The starting design is an 89-residue minibinder that lays its second and third helices, and the loop between them, against a bacterial TRASH domain-containing protein.

Target sequence: MKTIICTTCGCSLVRLGISKEKASTSPYEGKDHYFCCDGCVDLFVADPEKYIKETNDLIVCPTCLAEKPRQWATNLNVGGQDVHFCRCPHCADLFQKDPDFYIKRLEGTVPNEGVLGHDGCCIAPE

Starting binder: SKFRVRRLLRRLKRELAEFRREVLAIRERNAGSKNVVHIADIVLNNIAQLRPDVRMLEKFPFPVHEKEEEIAWLKRRRERQKEAIAVLQ

A model of the two together, with the target as the first chain:
């Protein structure tokens, strides 16, 4: 289960509504890095190791699409996969009600159309 | 301390609201630039996502030290977003 994060700012492209095709890219040390915007590309190119270090441990919660350092994430094993959540108590519960939907949304195959709740009280289904 | 966490969260909320207004002004001034509008909309989305993070820190009884660390991390994310939009100006 994998999603693309802007290497500079740590924001997931799926949360921002940016397809992999539309994302800016820059190769660095044999890897392609992806970015939400040209401003983030410019920052990255000037100091790549700084941003890689800042974003390399981020997980993306499939329920609320928040990006979090792994140290503040919780996890559950779901169907033999480790799934990482933000530490809002409701995200894992809501995910387990419809795991296939949330996985597809995290992967970008189902649109992110506001199922996160209005204020993102971590998650409120509509 | 719990007082410090509450103060930090109030300040962060105020700064996010101020930053949002600033980004909207940039967006308005540059409405003819698709690139600037796109970046402003990305930043506005990120600001909207930070609100739930703040609310979670207000609502749940995580250890005070952990809350302070996450607040500092949220501030660094906001500063990164400010840097990204400033590069385009």
């Amino acid at each position: 289960m994998k999603t693309i994060i802007c290497t500079t700012c740590g924001c997931s492209l799926v949360r921002l509504g940016i397809s992999k095709e539309k994302a800016s890219t820059s190769p660095y040390e044999g890897k392609d890095h992806y970015f939400c915007c040209d401003g983030c590309v410019d920052l990255f190119v000037a100091d790549p190791e700084k941003y890689i270090k800042e974003t390399n441990d981020l997980i993306v919660c499939p329920t609320c699409l928040a990006e979090k350092p792994r140290q503040w994430a919780t996890n559950l094993n779901v169907g033999g996969q480790d799934v990482h959540f933000c530490r809002c108590p409701h995200c894992a519960d809501l995910f387990q009600k419809d795991p296939d939907f949330y996985i597809k949304r995290l992967e970008g195959t189902v649109p992110n159309e506001g199922v996160l709740g209005h204020d993102g009280c971590c998650i409120a289904p509509e | 301390s719990k007082f410090r966490v509450r103060r930090l969260l109030r300040r962060l909320k105020r700064e996010l609201a101020e930053f949002r207004r600033e980004v909207l002004a940039i967006r308005e001034r540059n409405a003819g630039s698709k690139n600037v509008v796109h970046i402003a909309d990305i930043v506005l989305n990120n600001i909207a996502q930070l609100r739930p993070d703040v609310r979670m820190l207000e609502k749940f009884p995580f250890p005070v030290h952990e809350k302070e660390e996450e607040i500092a991390w949220l501030k660094r994310r906001r500063e990164r977003q400010k840097e990204a939009i400033a590069v385009l100006q």

Helix 2 runs from a nonpolar patch around the target's Leu16 and Cys36, past Arg15, toward Cys88. Helix 3 sets Trp73 against the target's Lys68, Pro69 and Trp72, with salt bridges on either side. Every structure and binding effect here comes from computation, not measurement. Each trial alters the parent sequence, meaning the best design so far, and a change is carried forward only if it ranks better.

## Trial 1: Glu83Val

Q: What does Glu83Val, a small nonpolar replacement in helix 3, do?

A: It ranks about level with the parent sequence. Glutamate rests against the target's Leu43, while valine finds no lasting partner, so that contact appears dispensable.

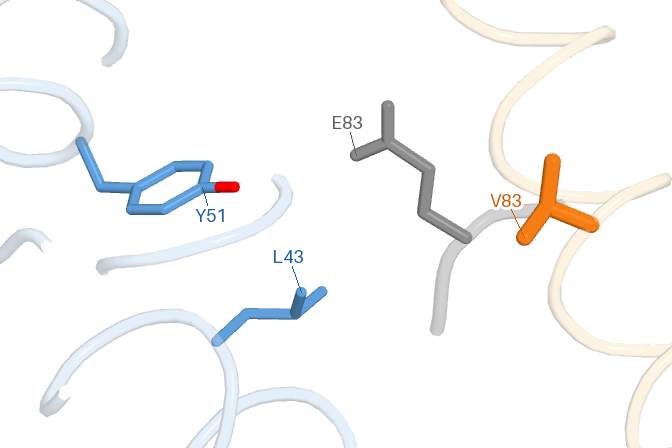
Glu83Val with target Leu43 and Tyr51, showing the old side chain in gray, the new in orange and target residues in blue. The close-ups each come from a single predicted structure, whose polar contacts are dashed; the description keeps to bonds found in a majority of the models.

## Trial 2: Arg51Leu

Q: How does Arg51Leu, removing a charge from helix 2, fare?

A: The calculation has no real preference. Neither side chain steadily engages the target, which probably explains the tie.

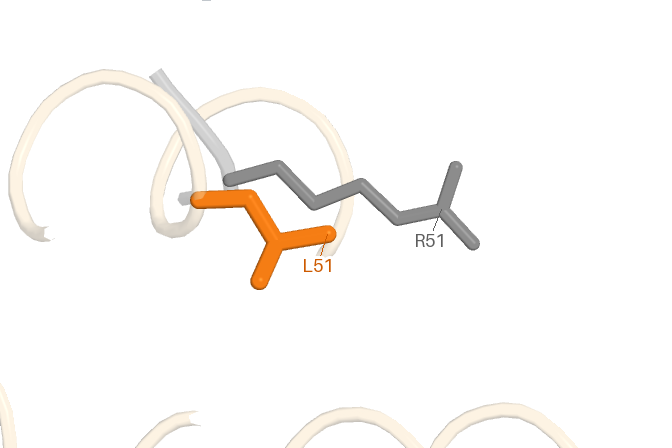
Arg51Leu, with no target residue near enough to draw.

## Trial 3: Glu70Gln

Q: What follows when Glu70Gln neutralizes an acid in helix 3?

A: The rank holds. Glutamine stays against the target's Trp72 but gives up salt bridges to Lys68 and Arg87. Charged groups pay to shed water, so these bridges may bring little net benefit.

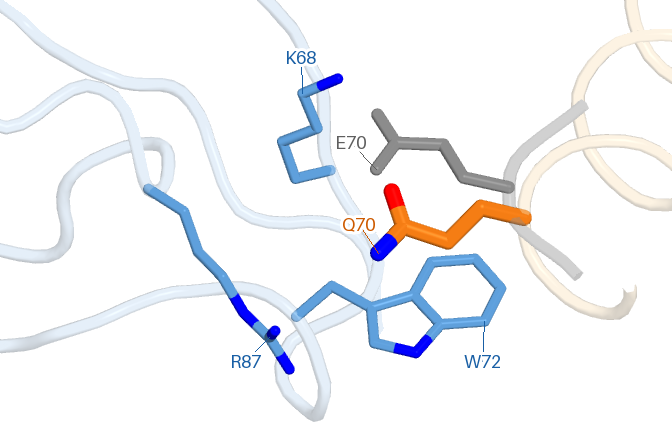
Glu70Gln with target Lys68, Trp72 and Arg87.

## Trial 4: Ile42Leu

Q: Ile42Leu moves a side-chain branch in helix 2. What is the effect?

A: It ranks worse. Isoleucine touches the target's Leu16, Ile18 and Cys36, whereas leucine keeps only Leu16. Since the two are alike in size and greasiness, the patch seems to prefer branching close to the backbone.

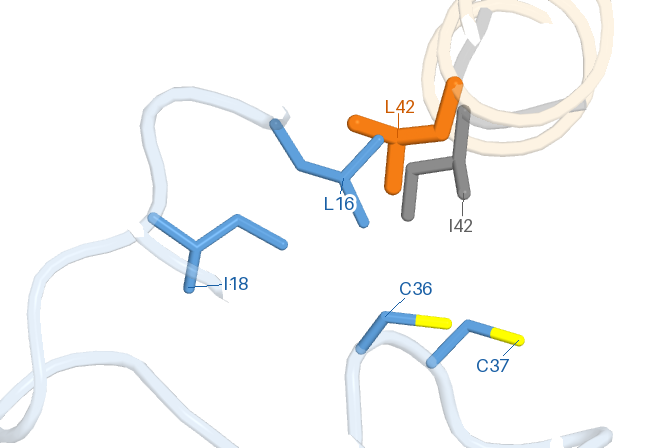
Ile42Leu with target Leu16, Ile18, Cys36 and Cys37.

## Trial 5: Lys59Tyr

Q: Where does Lys59Tyr, at the end of helix 2, rank?

A: Alongside the parent sequence. Lysine has no stable contact here, and tyrosine only grazes the target's Ile123, apparently too lightly to matter.

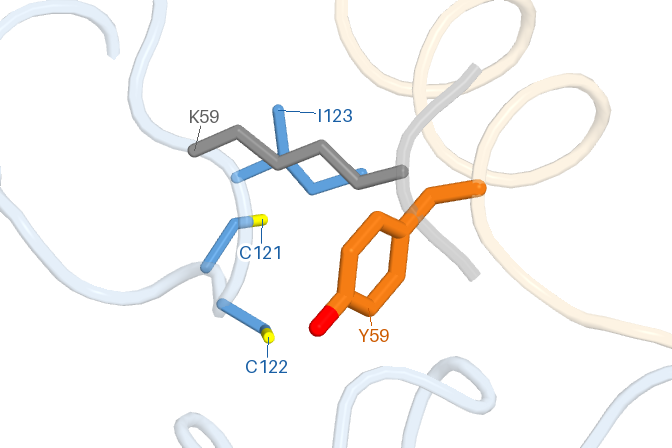
Lys59Tyr with target Cys121, Cys122 and Ile123.

## Trial 6: Pro52Arg

Q: What comes of Pro52Arg, within helix 2?

A: A predicted gain, and it enters the parent sequence. Proline lies against the target's Asp119 and Gly120; arginine reaches Ile123, though it also nears the positive Arg15. The binder's Arg51 gains a salt bridge to target Glu126, and its Arg55 a hydrogen bond to the backbone of target Ala124. Proline disrupts helices, so its removal may matter as much as arginine's arrival.

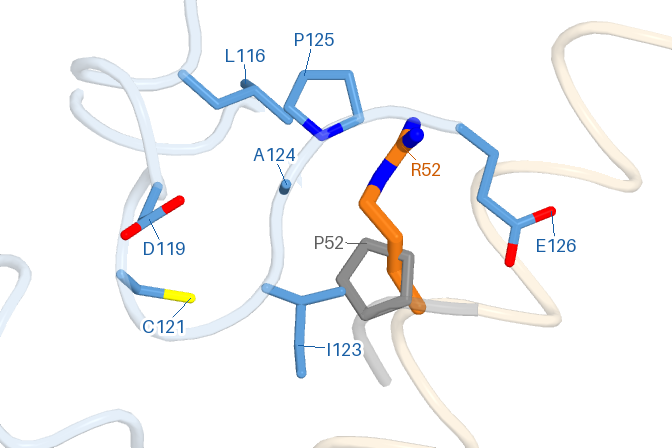
Pro52Arg with target residues including Asp119, Ile123, Ala124 and Glu126.

## Trial 7: Arg51Ala

Q: What happens when Arg51Ala shortens the neighboring side chain?

A: The ranking is essentially unmoved. Alanine loses the new bridge to the target's Glu126, suggesting that this bridge does not account for the preceding gain.

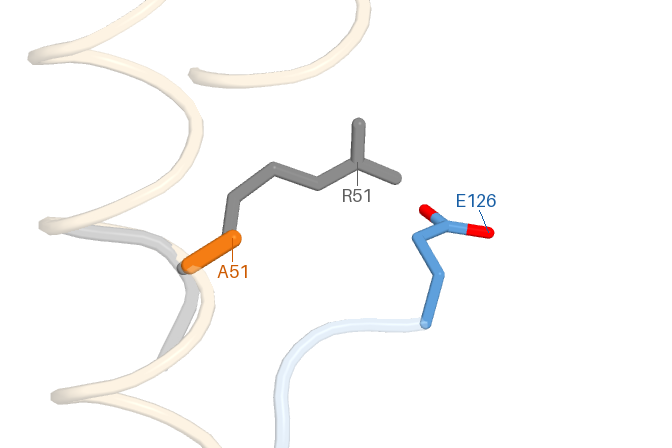
Arg51Ala with target Glu126.

## Trial 8: Arg55Phe

Q: How does Arg55Phe, placing a ring on helix 2, compare?

A: It is about equal by the score. The hydrogen bond to the target's Ala124 backbone gives way to packing against Cys122, Ile123 and Ala124, possibly an even trade.

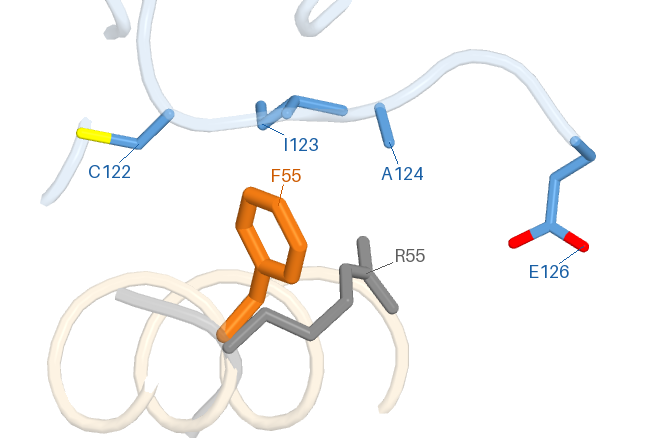
Arg55Phe with target Cys122, Ile123, Ala124 and Glu126.

## Trial 9: Glu69Leu

Q: What does the calculation make of Glu69Leu in helix 3?

A: It is neither favored nor disfavored. Glutamate leans on the target's Trp72, while leucine merely brushes it, so the added nonpolar surface seems to go unused.

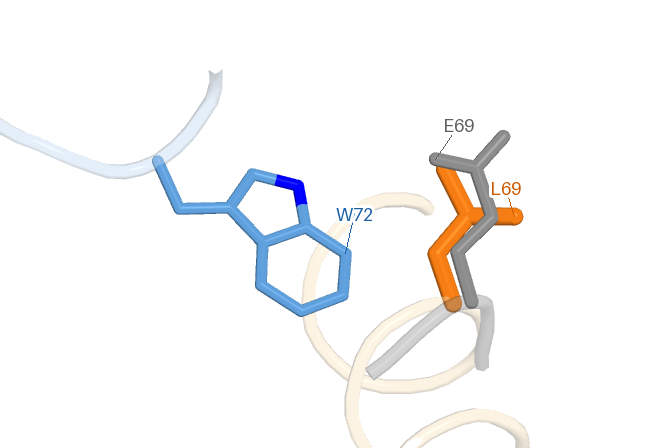
Glu69Leu with target Trp72.

## Trial 10: Glu70Gln

Q: How does Glu70Gln fare now that the binder carries Arg52?

A: It ties again. The bridges to the target's Lys68 and Arg87 vanish and the Trp72 contact remains, so the charge looks optional in both backgrounds.

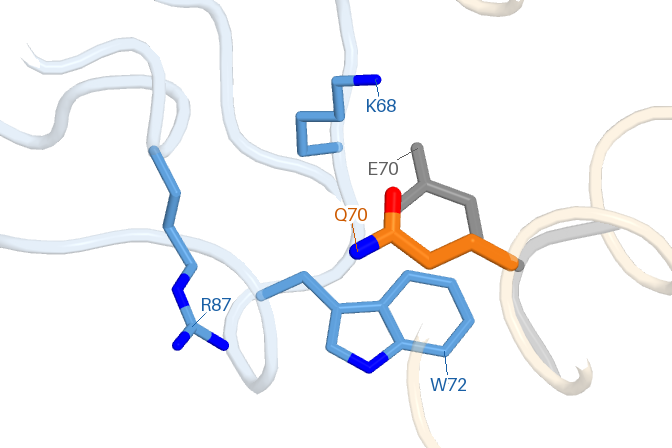
Glu70Gln beside target Lys68, Trp72 and Arg87.

## Trial 11: Asp53Phe

Q: Asp53Phe swaps an acid for a ring in helix 2. What results?

A: A predicted loss. Aspartate forms a salt bridge with the target's Lys68; phenylalanine lies against Ala66 and Lys68 but cannot balance the charge. This bridge may matter more than those of binder Glu70, or the ring may be too bulky.

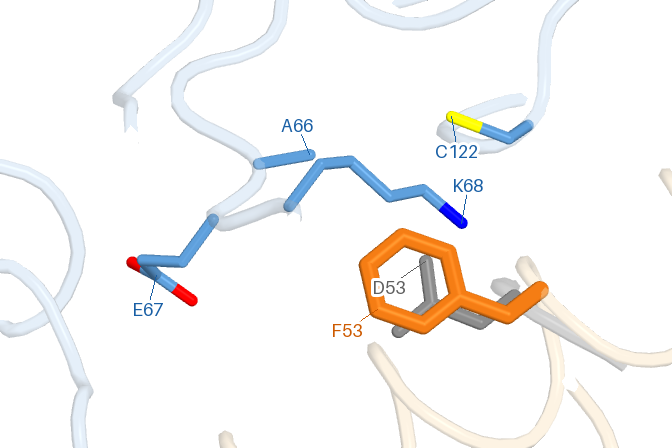
Asp53Phe with target Ala66, Glu67, Lys68 and Cys122.

## Trial 12: Gln49Arg

Q: Where does Gln49Arg, a longer, charged side chain in helix 2, land?

A: Roughly even with the parent sequence. Arginine keeps glutamine's contacts with the target's Arg15 and Ala66 and adds a hydrogen bond to the Cys64 backbone. Polar contacts lost by binder residues 51, 55 and 59 may offset it.

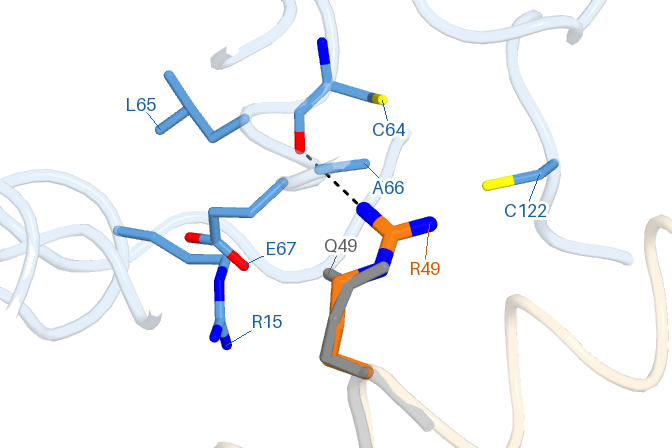
Gln49Arg with target residues including Arg15, Cys64 and Ala66.

## Trial 13: Ile42Val

Q: What is the effect of trimming a carbon from helix 2 with Ile42Val?

A: It is favored by the calculation and carried forward. Valine touches the target's Leu16 and Cys36, just as isoleucine does in the parent sequence. The binder's His38 now meets target Ile18 and Cys37 and hydrogen-bonds to the Cys36 backbone. Unlike leucine, valine retains the branch near the backbone, and its smaller size may let the helix settle closer.

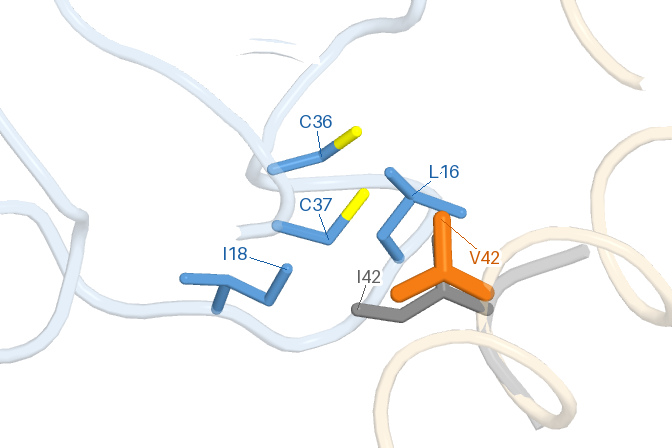
Ile42Val with target Leu16, Ile18, Cys36 and Cys37.

## Trial 14: Ala84Ile

Q: What does Ala84Ile, adding bulk late in helix 3, do?

A: It brings no clear predicted gain or loss. Alanine skims the target's Gly39, Cys40 and Leu43. Isoleucine sits more firmly on Cys40, but binder Glu83 leaves target Leu43.

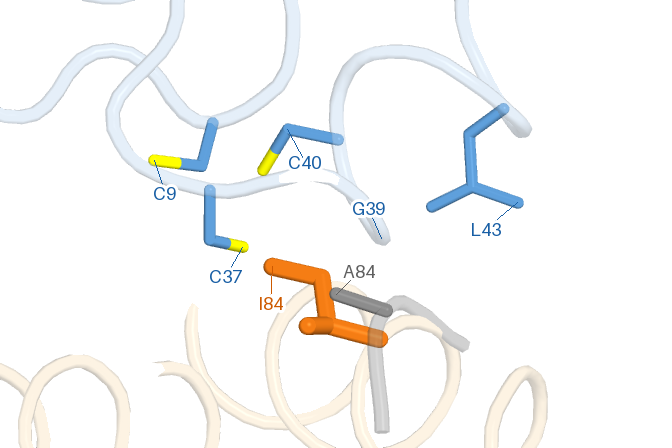
Ala84Ile with target residues including Gly39, Cys40 and Leu43.

## Trial 15: Phe60Met

Q: How does Phe60Met, in the connecting loop, rank?

A: About the same. Phenylalanine covers the target's Cys88 and Pro89, and methionine keeps only Pro89, which appears to suffice.

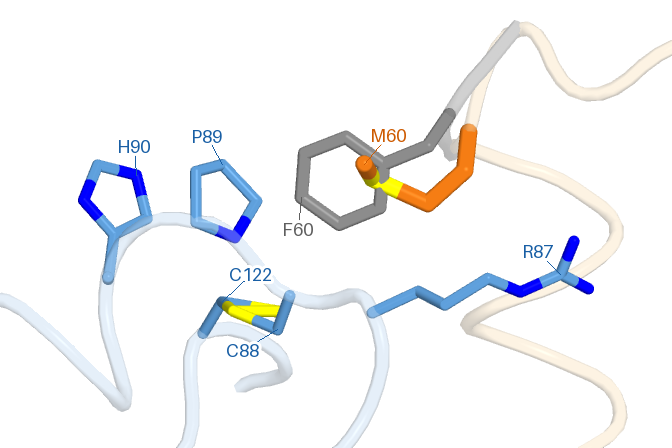
Phe60Met with target residues including Cys88, Pro89 and His90.

## Trial 16: Phe60Ile

Q: And Phe60Ile, a branched side chain in the same place?

A: It too is comparable by the score. Isoleucine likewise holds the target's Pro89 and lets go of Cys88, so this spot seems to accept several nonpolar shapes.

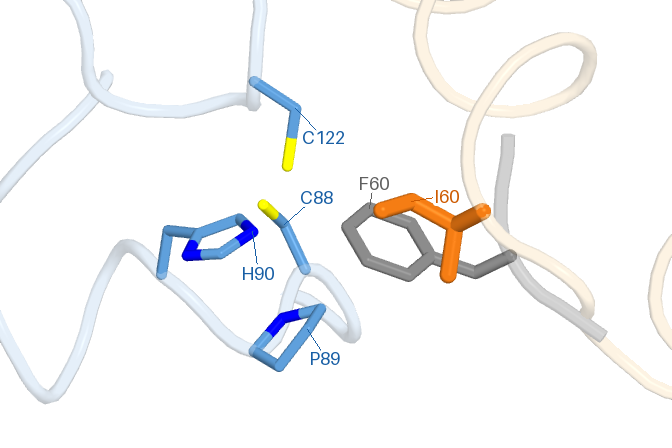
Phe60Ile with target Cys88, Pro89, His90 and Cys122.

## Trial 17: Phe62Leu

Q: What follows from Phe62Leu, farther along the loop?

A: The design keeps its standing. Both side chains rest on the target's Arg87, a contact that apparently needs no aromatic ring.

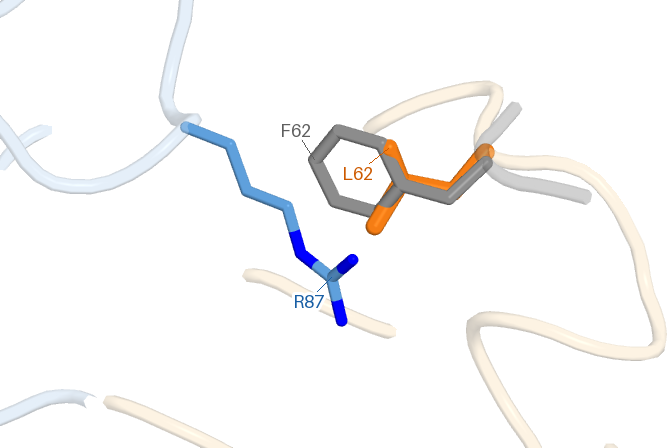
Phe62Leu with target Arg87.

## Trial 18: Gln49Tyr

Q: How does the calculation judge Gln49Tyr in helix 2?

A: It is disfavored. Tyrosine retains the target's Arg15 and Ala66, adds Cys64 and Leu116, and hydrogen-bonds to the Cys64 backbone. Meanwhile, binder Asn46 parts from target Cys11, and binder Glu69 from target Trp72. Since flexible arginine is tolerated here, a rigid ring may disturb how the binder sits.

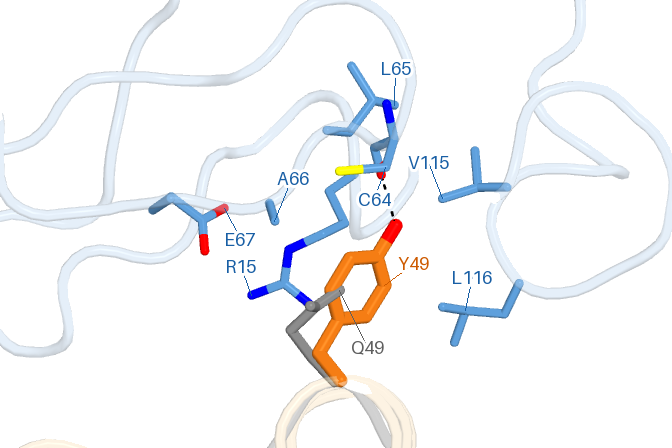
Gln49Tyr with target residues including Arg15, Cys64, Ala66 and Leu116.

## Trial 19: Leu88Ser

Q: Leu88Ser makes the tip of helix 3 more polar. What happens?

A: It is superior by the score and is kept. Neither serine nor the parent sequence's leucine steadily touches the target. Binder Lys59 gains target Ile123 and binder Val87 gains target Asp42, while binder His38 loses target Ile18. These scattered shifts do not clearly explain the result.

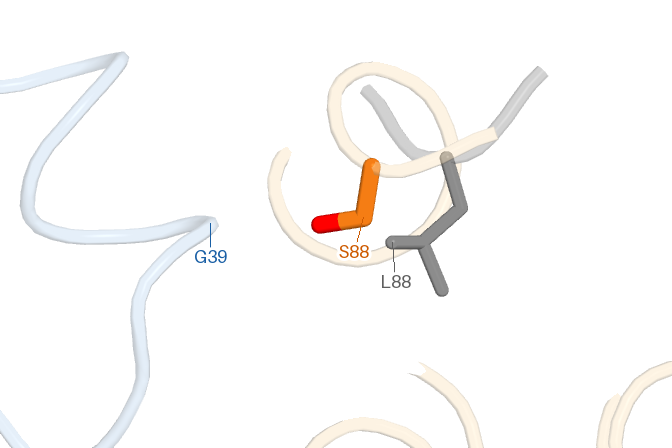
Leu88Ser with target Gly39.

## The best design

The top-ranked design carries Ile42Val/Pro52Arg/Leu88Ser. It ranks far better than the start, and its interface is predicted with confidence.

Final binder: SKFRVRRLLRRLKRELAEFRREVLAIRERNAGSKNVVHIADVVLNNIAQLRRDVRMLEKFPFPVHEKEEEIAWLKRRRERQKEAIAVSQ

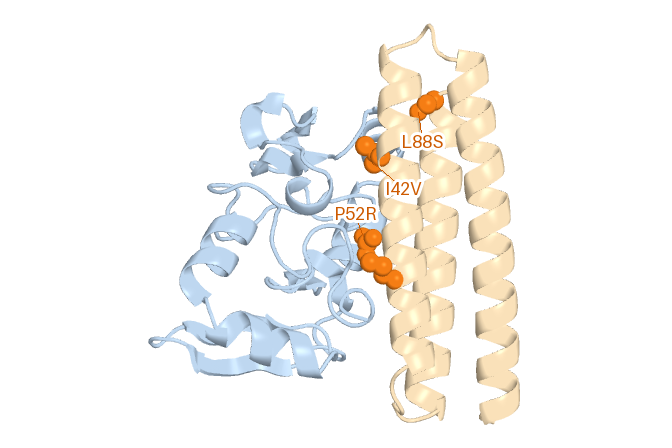
The final complex, with the target in pale blue, the binder in pale orange and the Ile42Val/Pro52Arg/Leu88Ser side chains as orange spheres.

## What this target wants

The predictions respond most often to helix 2. They favor a small, beta-branched side chain at binder position 42 against the target's Leu16 and Cys36, arginine over proline at binder position 52, and the binder's Asp53 opposite target Lys68. Binder position 49 suits a flexible polar residue, either glutamine or arginine. At the tip of helix 3, serine is preferred to leucine at position 88.

The binder's Asn45 and Asn46 hydrogen-bond to target Arg15, its Trp73 lies across target Lys68, Pro69 and Trp72, and its Arg77 and Arg80 pair with target Glu67 and Glu54. These contacts appear in both the starting and final models, but no trial tests them. Binder positions 60 and 62 accept other nonpolar residues, and the changes tried at 51, 55, 59, 69, 70, 83 and 84 make little difference.

The predictions argue against leucine at binder position 42, proline at 52, tyrosine at 49 and phenylalanine at 53. Those two rings touch more of the target yet rank worse, so matching shape and charge appears to count for more than adding contacts.